Researcher: The target is an asparagine synthetase B family protein from Eubacteriales.

Target sequence: MDTFFLYSKKGKVDEALLSELTEKINHRGPDDTGLFVKDNVGFGFKRLSIIDLSHGHQPFSKKESTIIFNGEIYNHEELRDELIAKGHEFKTGSDTEVLLTSYLQYGKSAVKDFRGMFAFVIYDENTNTIFGARDHFGIKPLYYTENDEYIAFSSEYKALMPIVNEKNVDDKSLQNYLSFQYVPRYKTMMEGIKKVPNGTCFTIEDNQIRFEKYFDPRFQ

Starting minibinder: SRLSFKEIKIMIKYLRRDAFSDDLLEAAKGVKKYADLFKEENGEFASDEEREKVERILKLLEELISVLENEDADDEETREKIRKLLEEMLEVAR

Predicted starting complex, target first:
Amino acid sequence: MDTFFLYSKKGKVDEALLSELTEKINHRGPDDTGLFVKDNVGFGFKRLSIIDLSHGHQPFSKKESTIIFNGEIYNHEELRDELIAKGHEFKTGSDTEVLLTSYLQYGKSAVKDFRGMFAFVIYDENTNTIFGARDHFGIKPLYYTENDEYIAFSSEYKALMPIVNEKNVDDKSLQNYLSFQYVPRYKTMMEGIKKVPNGTCFTIEDNQIRFEKYFDPRFQ
Amino acid sequence: SRLSFKEIKIMIKYLRRDAFSDDLLEAAKGVKKYADLFKEENGEFASDEEREKVERILKLLEELISVLENEDADDEETREKIRKLLEEMLEVAR
Repeated sequence: MDTFFLYSKKGKVDEALLSELTEKINHRGPDDTGLFVKDNVGFGFKRLSIIDLSHGHQPFSKKESTIIFNGEIYNHEELRDELIAKGHEFKTGSDTEVLLTSYLQYGKSAVKDFRGMFAFVIYDENTNTIFGARDHFGIKPLYYTENDEYIAFSSEYKALMPIVNEKNVDDKSLQNYLSFQYVPRYKTMMEGIKKVPNGTCFTIEDNQIRFEKYFDPRFQ
Repeated sequence: SRLSFKEIKIMIKYLRRDAFSDDLLEAAKGVKKYADLFKEENGEFASDEEREKVERILKLLEELISVLENEDADDEETREKIRKLLEEMLEVAR
């Protein structure tokens, strides 16, 4: 399961570019893919369709908010029951809908109630903000990079390489970077691509990203 | 809320399924932190069988982390070590 998020600081997201960046996430075998583009925000989602059918289609939208999510929320049935009791309706059985609905109910504090392994990004049109988080113990990856034109997140660092080395990128230059297929495993930790720390959430407002720790696994 | 051996089993299945992803080291460290906390918080409530399994899983995770930190994961002998450790963890978790 692979996720890609693109935030443009300078205008609308180019759907063709988003599609191409999303397709560079390499799988063996048939893929299930999804795209969402609205204004300066784009989501890409790619999953090997044979193996993981339990999480429902992504990107997923509800009540003017859209999510991409990589992981599993173990307590999603308990959370669903609580959210139904508070008046929410569900159209799927997926933990993706539970995650997004929890955010709609509790805002960013919802992450404190999740038991799971996860990385997600939510576009909240109601507040015109981006909210995302990485799980308490960092079991699911979430990488990010930022340049003058974009803030981008992905479950795979190689999907971010075309963005890392470009400022004012034209389409031809970016397509040349997308032909690159190999990135050494440990070299990605060195430059331009960073990880969201475990137990950390973030927001994007007015082209500015801010991080906040919601959980310290040391309990000290 | 209380940490669960069932959740450790799910995490180990994930590590095995996505072995040799670029993030295996960090994921293994995360699972180890969860399992360490499980042992501390659930020692009185876990069965003897679960305690023994978690202790064995923790040792295998320590070995896996050491291999991932000190050896080249692109080396075929190292990849076989990683595969065997993950297979053993899955067997212990069953």

Modeller: The structures and binding effects here are a model's predictions, presumably sensible estimates, and none has been measured.

Researcher: The first trial is K33F, in the binder's second helix, where the lysine lies against target F137. What happens?

Modeller: Predicted affinity falls sharply, and the model cannot place the binder with confidence. A rigid ring may need more room beside F137 than a flexible lysine does. The starting design remains the parent sequence.

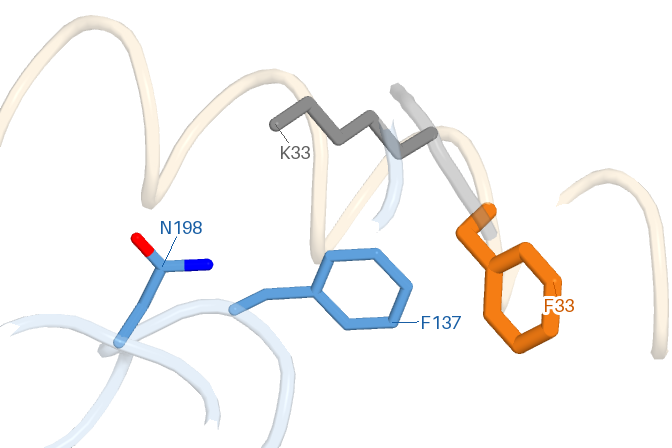
K33F near target F137 and N198, with the old side chain gray, the new one orange and target residues blue. Here and below, any dashes link polar atoms that lie close in one sampled model; the text counts only contacts that most of the models share.

Researcher: Next come A27D, L68N and E71L. Binder A27 rests on target I139, while the other two have no consistent target contact.

Modeller: The fall in predicted affinity is large, with no reliable pose, so all three are dropped. Aspartate could put a charge against hydrophobic I139, and losing L68 could weaken the binder's third helix, but their effects cannot be separated.

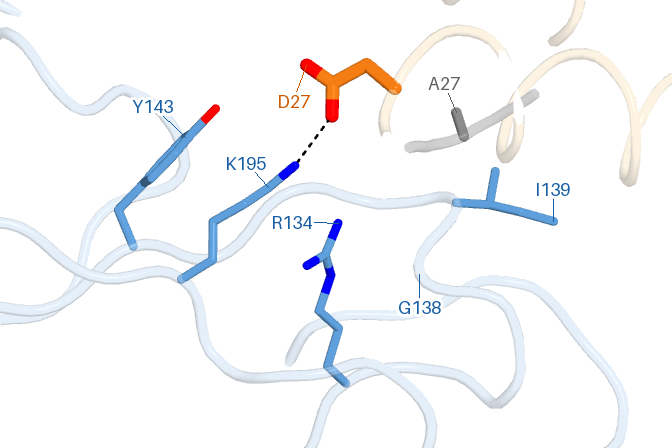
A27D with target R134, I139, Y143 and K195.

Researcher: What about R2H, E7D and E40A? Binder R2 makes a backbone hydrogen bond to target R115. E7, in the first helix, forms a salt bridge with R115 and touches target Y74. E40 has no regular partner.

Modeller: Predicted affinity is about the same, and the parent sequence stays. Binder H2 only grazes R115, and D22 loses its packing against target Y157. The shorter D7 keeps both the salt bridge and the Y74 contact, so either acid appears to reach.

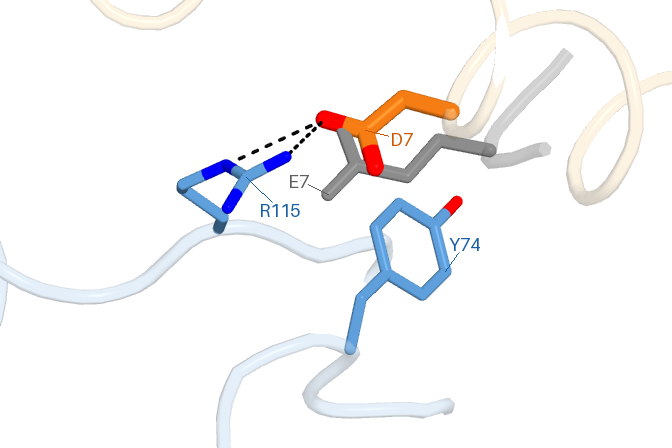
E7D with target Y74 and R115.

Researcher: And S4E, I10V and E26L? Binder S4 brushes target R115, I10 packs against target Y74, and E26 forms salt bridges with target R134 and K195.

Modeller: Predicted affinity falls a long way, leaving no trustworthy pose, and the set is discarded. Leucine cannot pair with those positive side chains, which is a plausible cause, though the other substitutions may contribute.

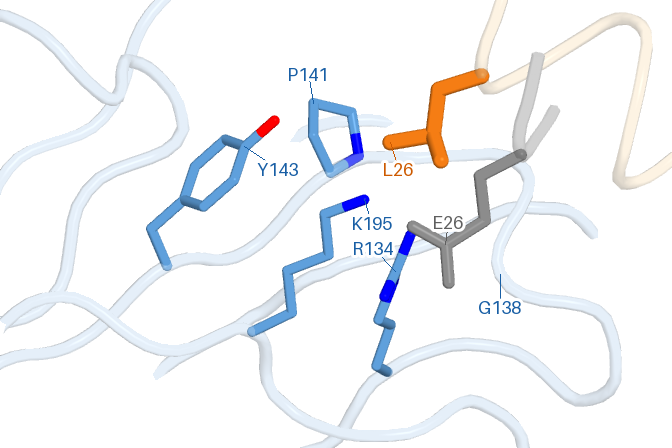
E26L with target R134, Y143 and K195.

Researcher: G30M changes a glycine in the binder's second helix that lightly touches target F137 and I139. How does it fare?

Modeller: It brings a steep fall in predicted affinity and is not kept. No convincing complex emerges. Glycine probably lets the helix lie close to this target loop, leaving no space for methionine.

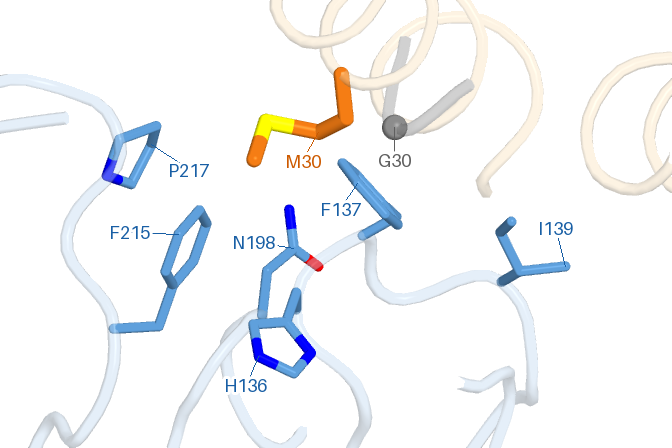
G30M with target H136, F137, I139 and F215.

Researcher: What does I10R do to the binder isoleucine that sits against target Y74?

Modeller: Predicted affinity rises, and I10R enters the parent sequence. The arginine still packs against Y74, so the contacts do not explain the gain. Its long chain and polar tip may suit a partly exposed tyrosine.

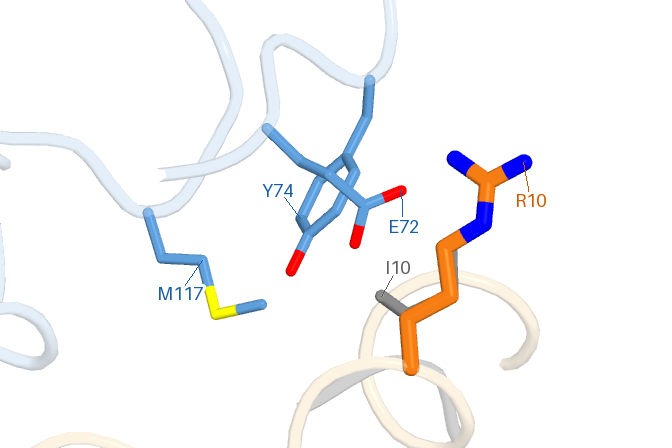
I10R with target E72, Y74 and M117.

Researcher: Now Y34M, where the binder's tyrosine leans on target F137.

Modeller: There is little change in predicted affinity, so Y34 stays. Methionine also packs against F137, suggesting that this contact does not require a ring.

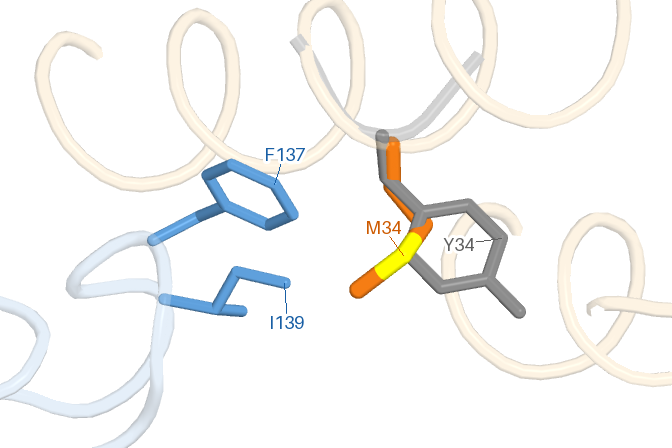
Y34M with target F137 and I139.

Researcher: K33A returns to the binder lysine lying against target F137. What is the result?

Modeller: This time predicted affinity rises, and the parent sequence takes K33A. Alanine still touches F137, and binder S1 shows the hydrogen bond to target R115 also seen in the starting design. With phenylalanine faring so poorly, the position seems to offer little room.

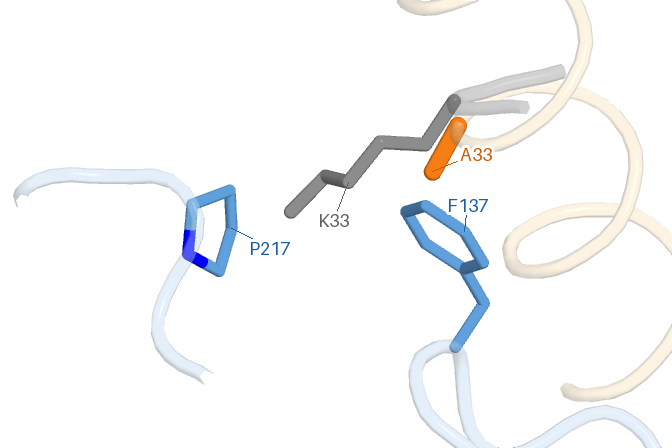
K33A with target F137 and P217.

Researcher: Suppose E7D is paired with D22I. Binder E7 contacts target Y74 and R115, while D22, in a loop, skims target Y157, R185 and Y186.

Modeller: Predicted affinity holds about level, and neither is adopted. D7 preserves the packing and salt bridge. I22 finds no lasting partner, and binder D23 loses its packing on target P141 and hydrogen bond to target Y143. Those loop contacts may count for little.

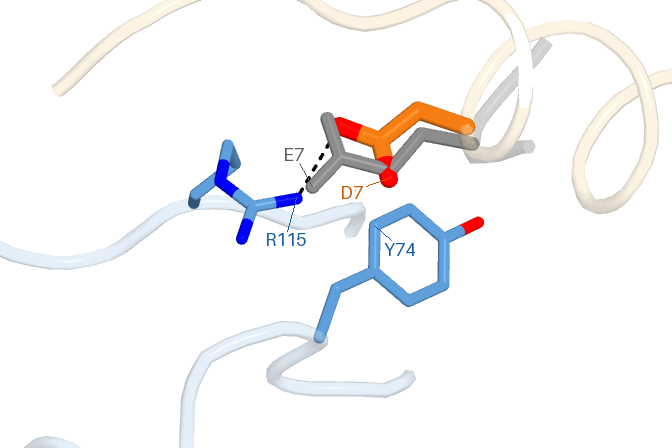
E7D with target Y74 and R115.

Researcher: What about E7Q and D22V at those same positions, plus L37V? Binder L37, in the second helix, touches target F137.

Modeller: Predicted affinity falls heavily, so the parent sequence is unchanged. Q7 still meets Y74 but has no salt bridge, V37 still meets F137, and V22 has no stable contact. The binder shifts: its R2 now packs against target R115, while its S1, M11 and D23 lose contacts with target R115, Y74 and P141, respectively. The missing charge at position 7 is a likely contributor, though it is not isolated.

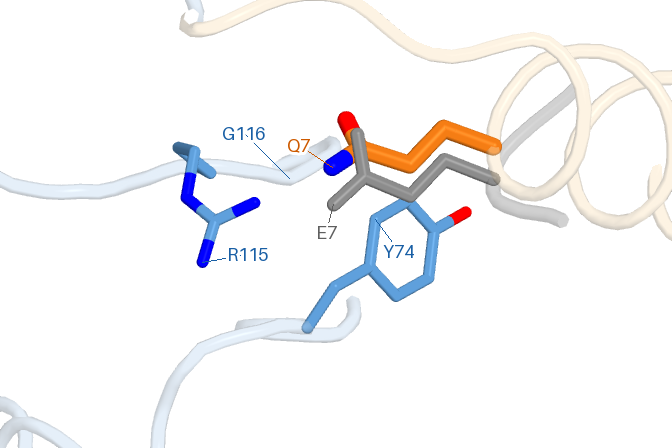
E7Q with target Y74, R115 and G116.

Researcher: Another trial combines E7D, D22I and L37Y, again changing the acid at target R115, the loop aspartate and the leucine on target F137.

Modeller: Predicted affinity rises, and all three join the parent sequence. Binder Y37 reaches beyond F137 to target F215 and P217. D7 keeps its contacts and also packs against R115, while I22 has no steady partner. The pose moves, costing binder S1 its bond to R115 and D23 its contact with target P141. Since E7D and D22I together were neutral on the same parent sequence, L37Y appears to make the difference, probably by covering more of this nonpolar patch.

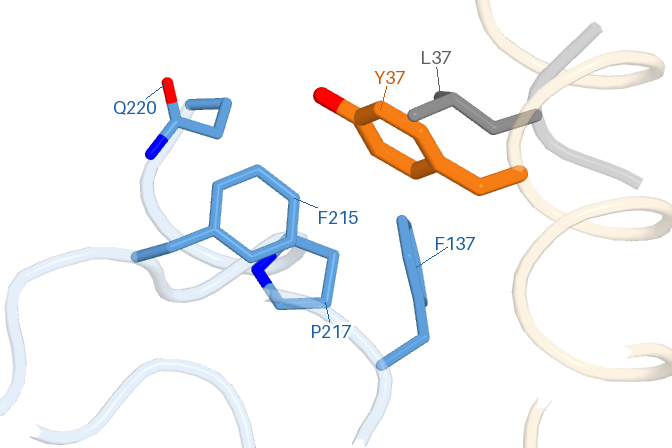
L37Y with target F137, F215, P217 and Q220.

Researcher: How do D18E and F38Y fare? Neither binder residue has a consistent target contact.

Modeller: They leave predicted affinity essentially unchanged and are set aside. Both are conservative substitutions, and neither new side chain engages the target.

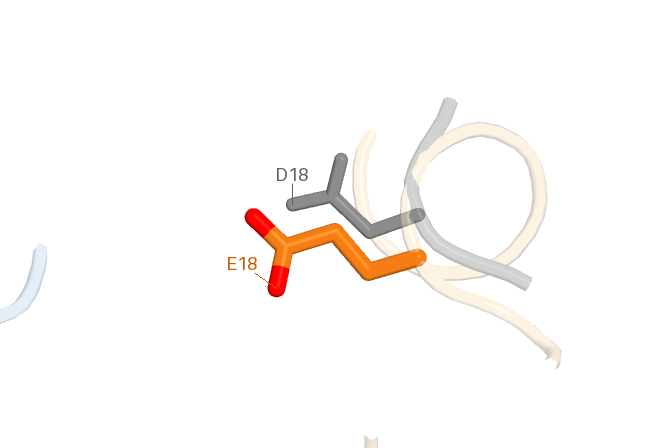
D18E, with no target residue close enough to draw.

Researcher: Take R10L, Y14M and F20K. Binder R10 touches target Y74, Y14 lies against target M117, I139 and K140, and F20 has no regular partner.

Modeller: Predicted affinity falls, so these are not retained. L10 still touches Y74, but M14 keeps only M117, and K20 stays off the target. Binder R17 gains a salt bridge with target E72, apparently too little to compensate. Losing the tyrosine's broad contact could be responsible, as could replacing the arginine that outperformed isoleucine.

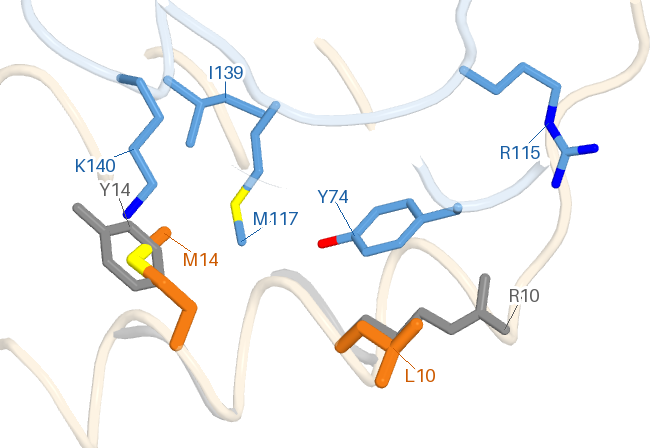
Y14M and R10L with target Y74, M117, I139 and K140.

Researcher: What happens with M11S and Y34M? Binder M11 packs against target Y74 and I139, and Y34 against target F137.

Modeller: The pair gives a rise in predicted affinity and goes into the parent sequence. S11 hydrogen-bonds to Y74, and M34 touches both F137 and I139. As the binder shifts, its R10 gains a hydrogen bond to the Y74 backbone and its Y14 gains one to target K140. Binder R17 also no longer sits near the like charge of K140. The small serine may let the first helix settle into these bonds. Y34M alone was neutral, but on an earlier parent sequence, so the credit remains shared.

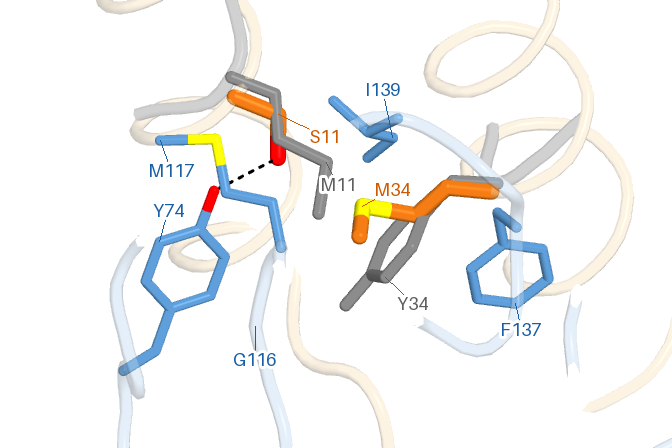
M11S and Y34M with target Y74, M117, F137 and I139.

Researcher: And K32R, at a position in the binder's second helix with no steady target contact?

Modeller: Predicted affinity hardly moves, and K32 stays. Arginine keeps the charge and likewise finds no target partner.

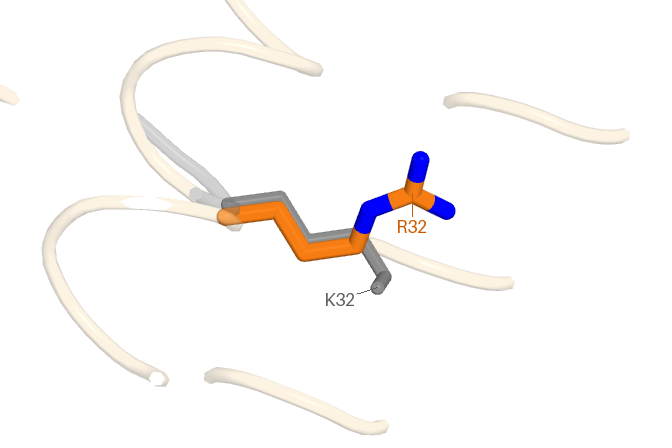
K32R, with no target residue within drawing range.

Researcher: E44P lies farther along that helix, also without a regular contact. What does it do?

Modeller: Again predicted affinity is about the same, so the parent sequence stands. Proline gains no contact. It often disrupts helices, but may be tolerated here because it lies at the helix's end.

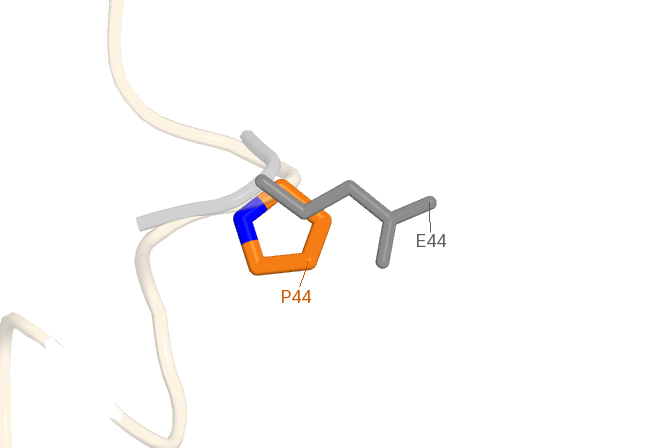
E44P, with no target residue near enough to show.

Researcher: What about D7N, D23Y and V31R? Binder D7 pairs with target R115 and touches target Y74, D23 grazes target Y143, and V31 rests on target I139.

Modeller: A large fall in predicted affinity follows, with no dependable pose, and none is kept. Asparagine removes the charge facing R115, arginine brings bulk and charge to I139, and tyrosine enlarges the loop residue. Any of these could contribute.

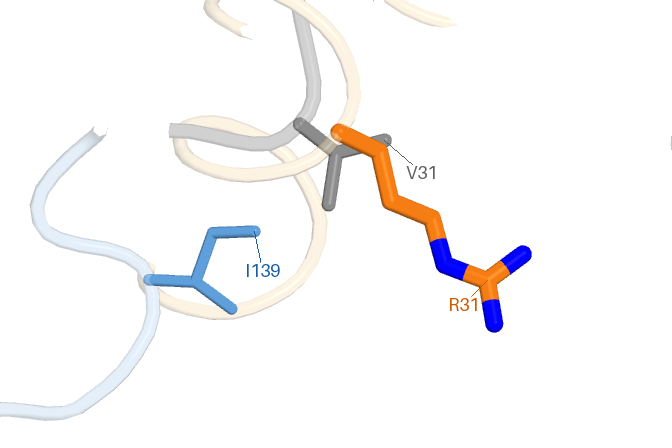
V31R beside target I139, with the variant laid onto the earlier design's pose.

Researcher: Which design comes out best overall?

Modeller: The one carrying E7D, I10R, M11S, D22I, K33A, Y34M and L37Y. Its predicted affinity is far above the starting design's, and its modelled interface is confident.

Final sequence: SRLSFKDIKRSIKYLRRDAFSIDLLEAAKGVKAMADYFKEENGEFASDEEREKVERILKLLEELISVLENEDADDEETREKIRKLLEEMLEVAR

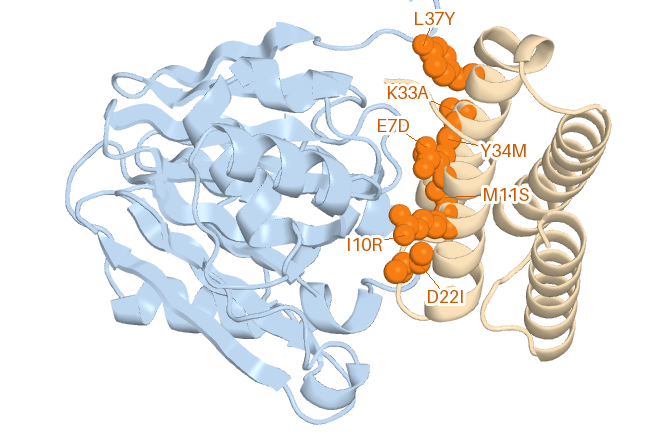
The final complex, with the target pale blue, the binder pale orange and side chains that differ from the start as orange spheres.

Researcher: So what does this target want from a binder?

Modeller: The predictions favor close, mostly nonpolar packing around target F137 and I139. On the binder's second helix, that means glycine at 30, alanine at 33, a hydrophobic residue such as valine at 31, and methionine or tyrosine at 34. Tyrosine at 37 extends the contact to target F215, P217 and Q220.

On the first helix, they favor arginine at 10 and, alongside M34, serine at 11, both hydrogen-bonding to target Y74. Binder Y14 spans target M117, I139 and K140. Acids supply the salt bridges: aspartate or glutamate at 7 for target R115, and glutamate at 26 for target R134 and K195.

The clearest thing to avoid is bulk at binder positions 30 and 33. Removing either acid, or placing a charge against target I139 from positions 27 or 31, also looks unfavorable, although that evidence comes only from combined substitutions.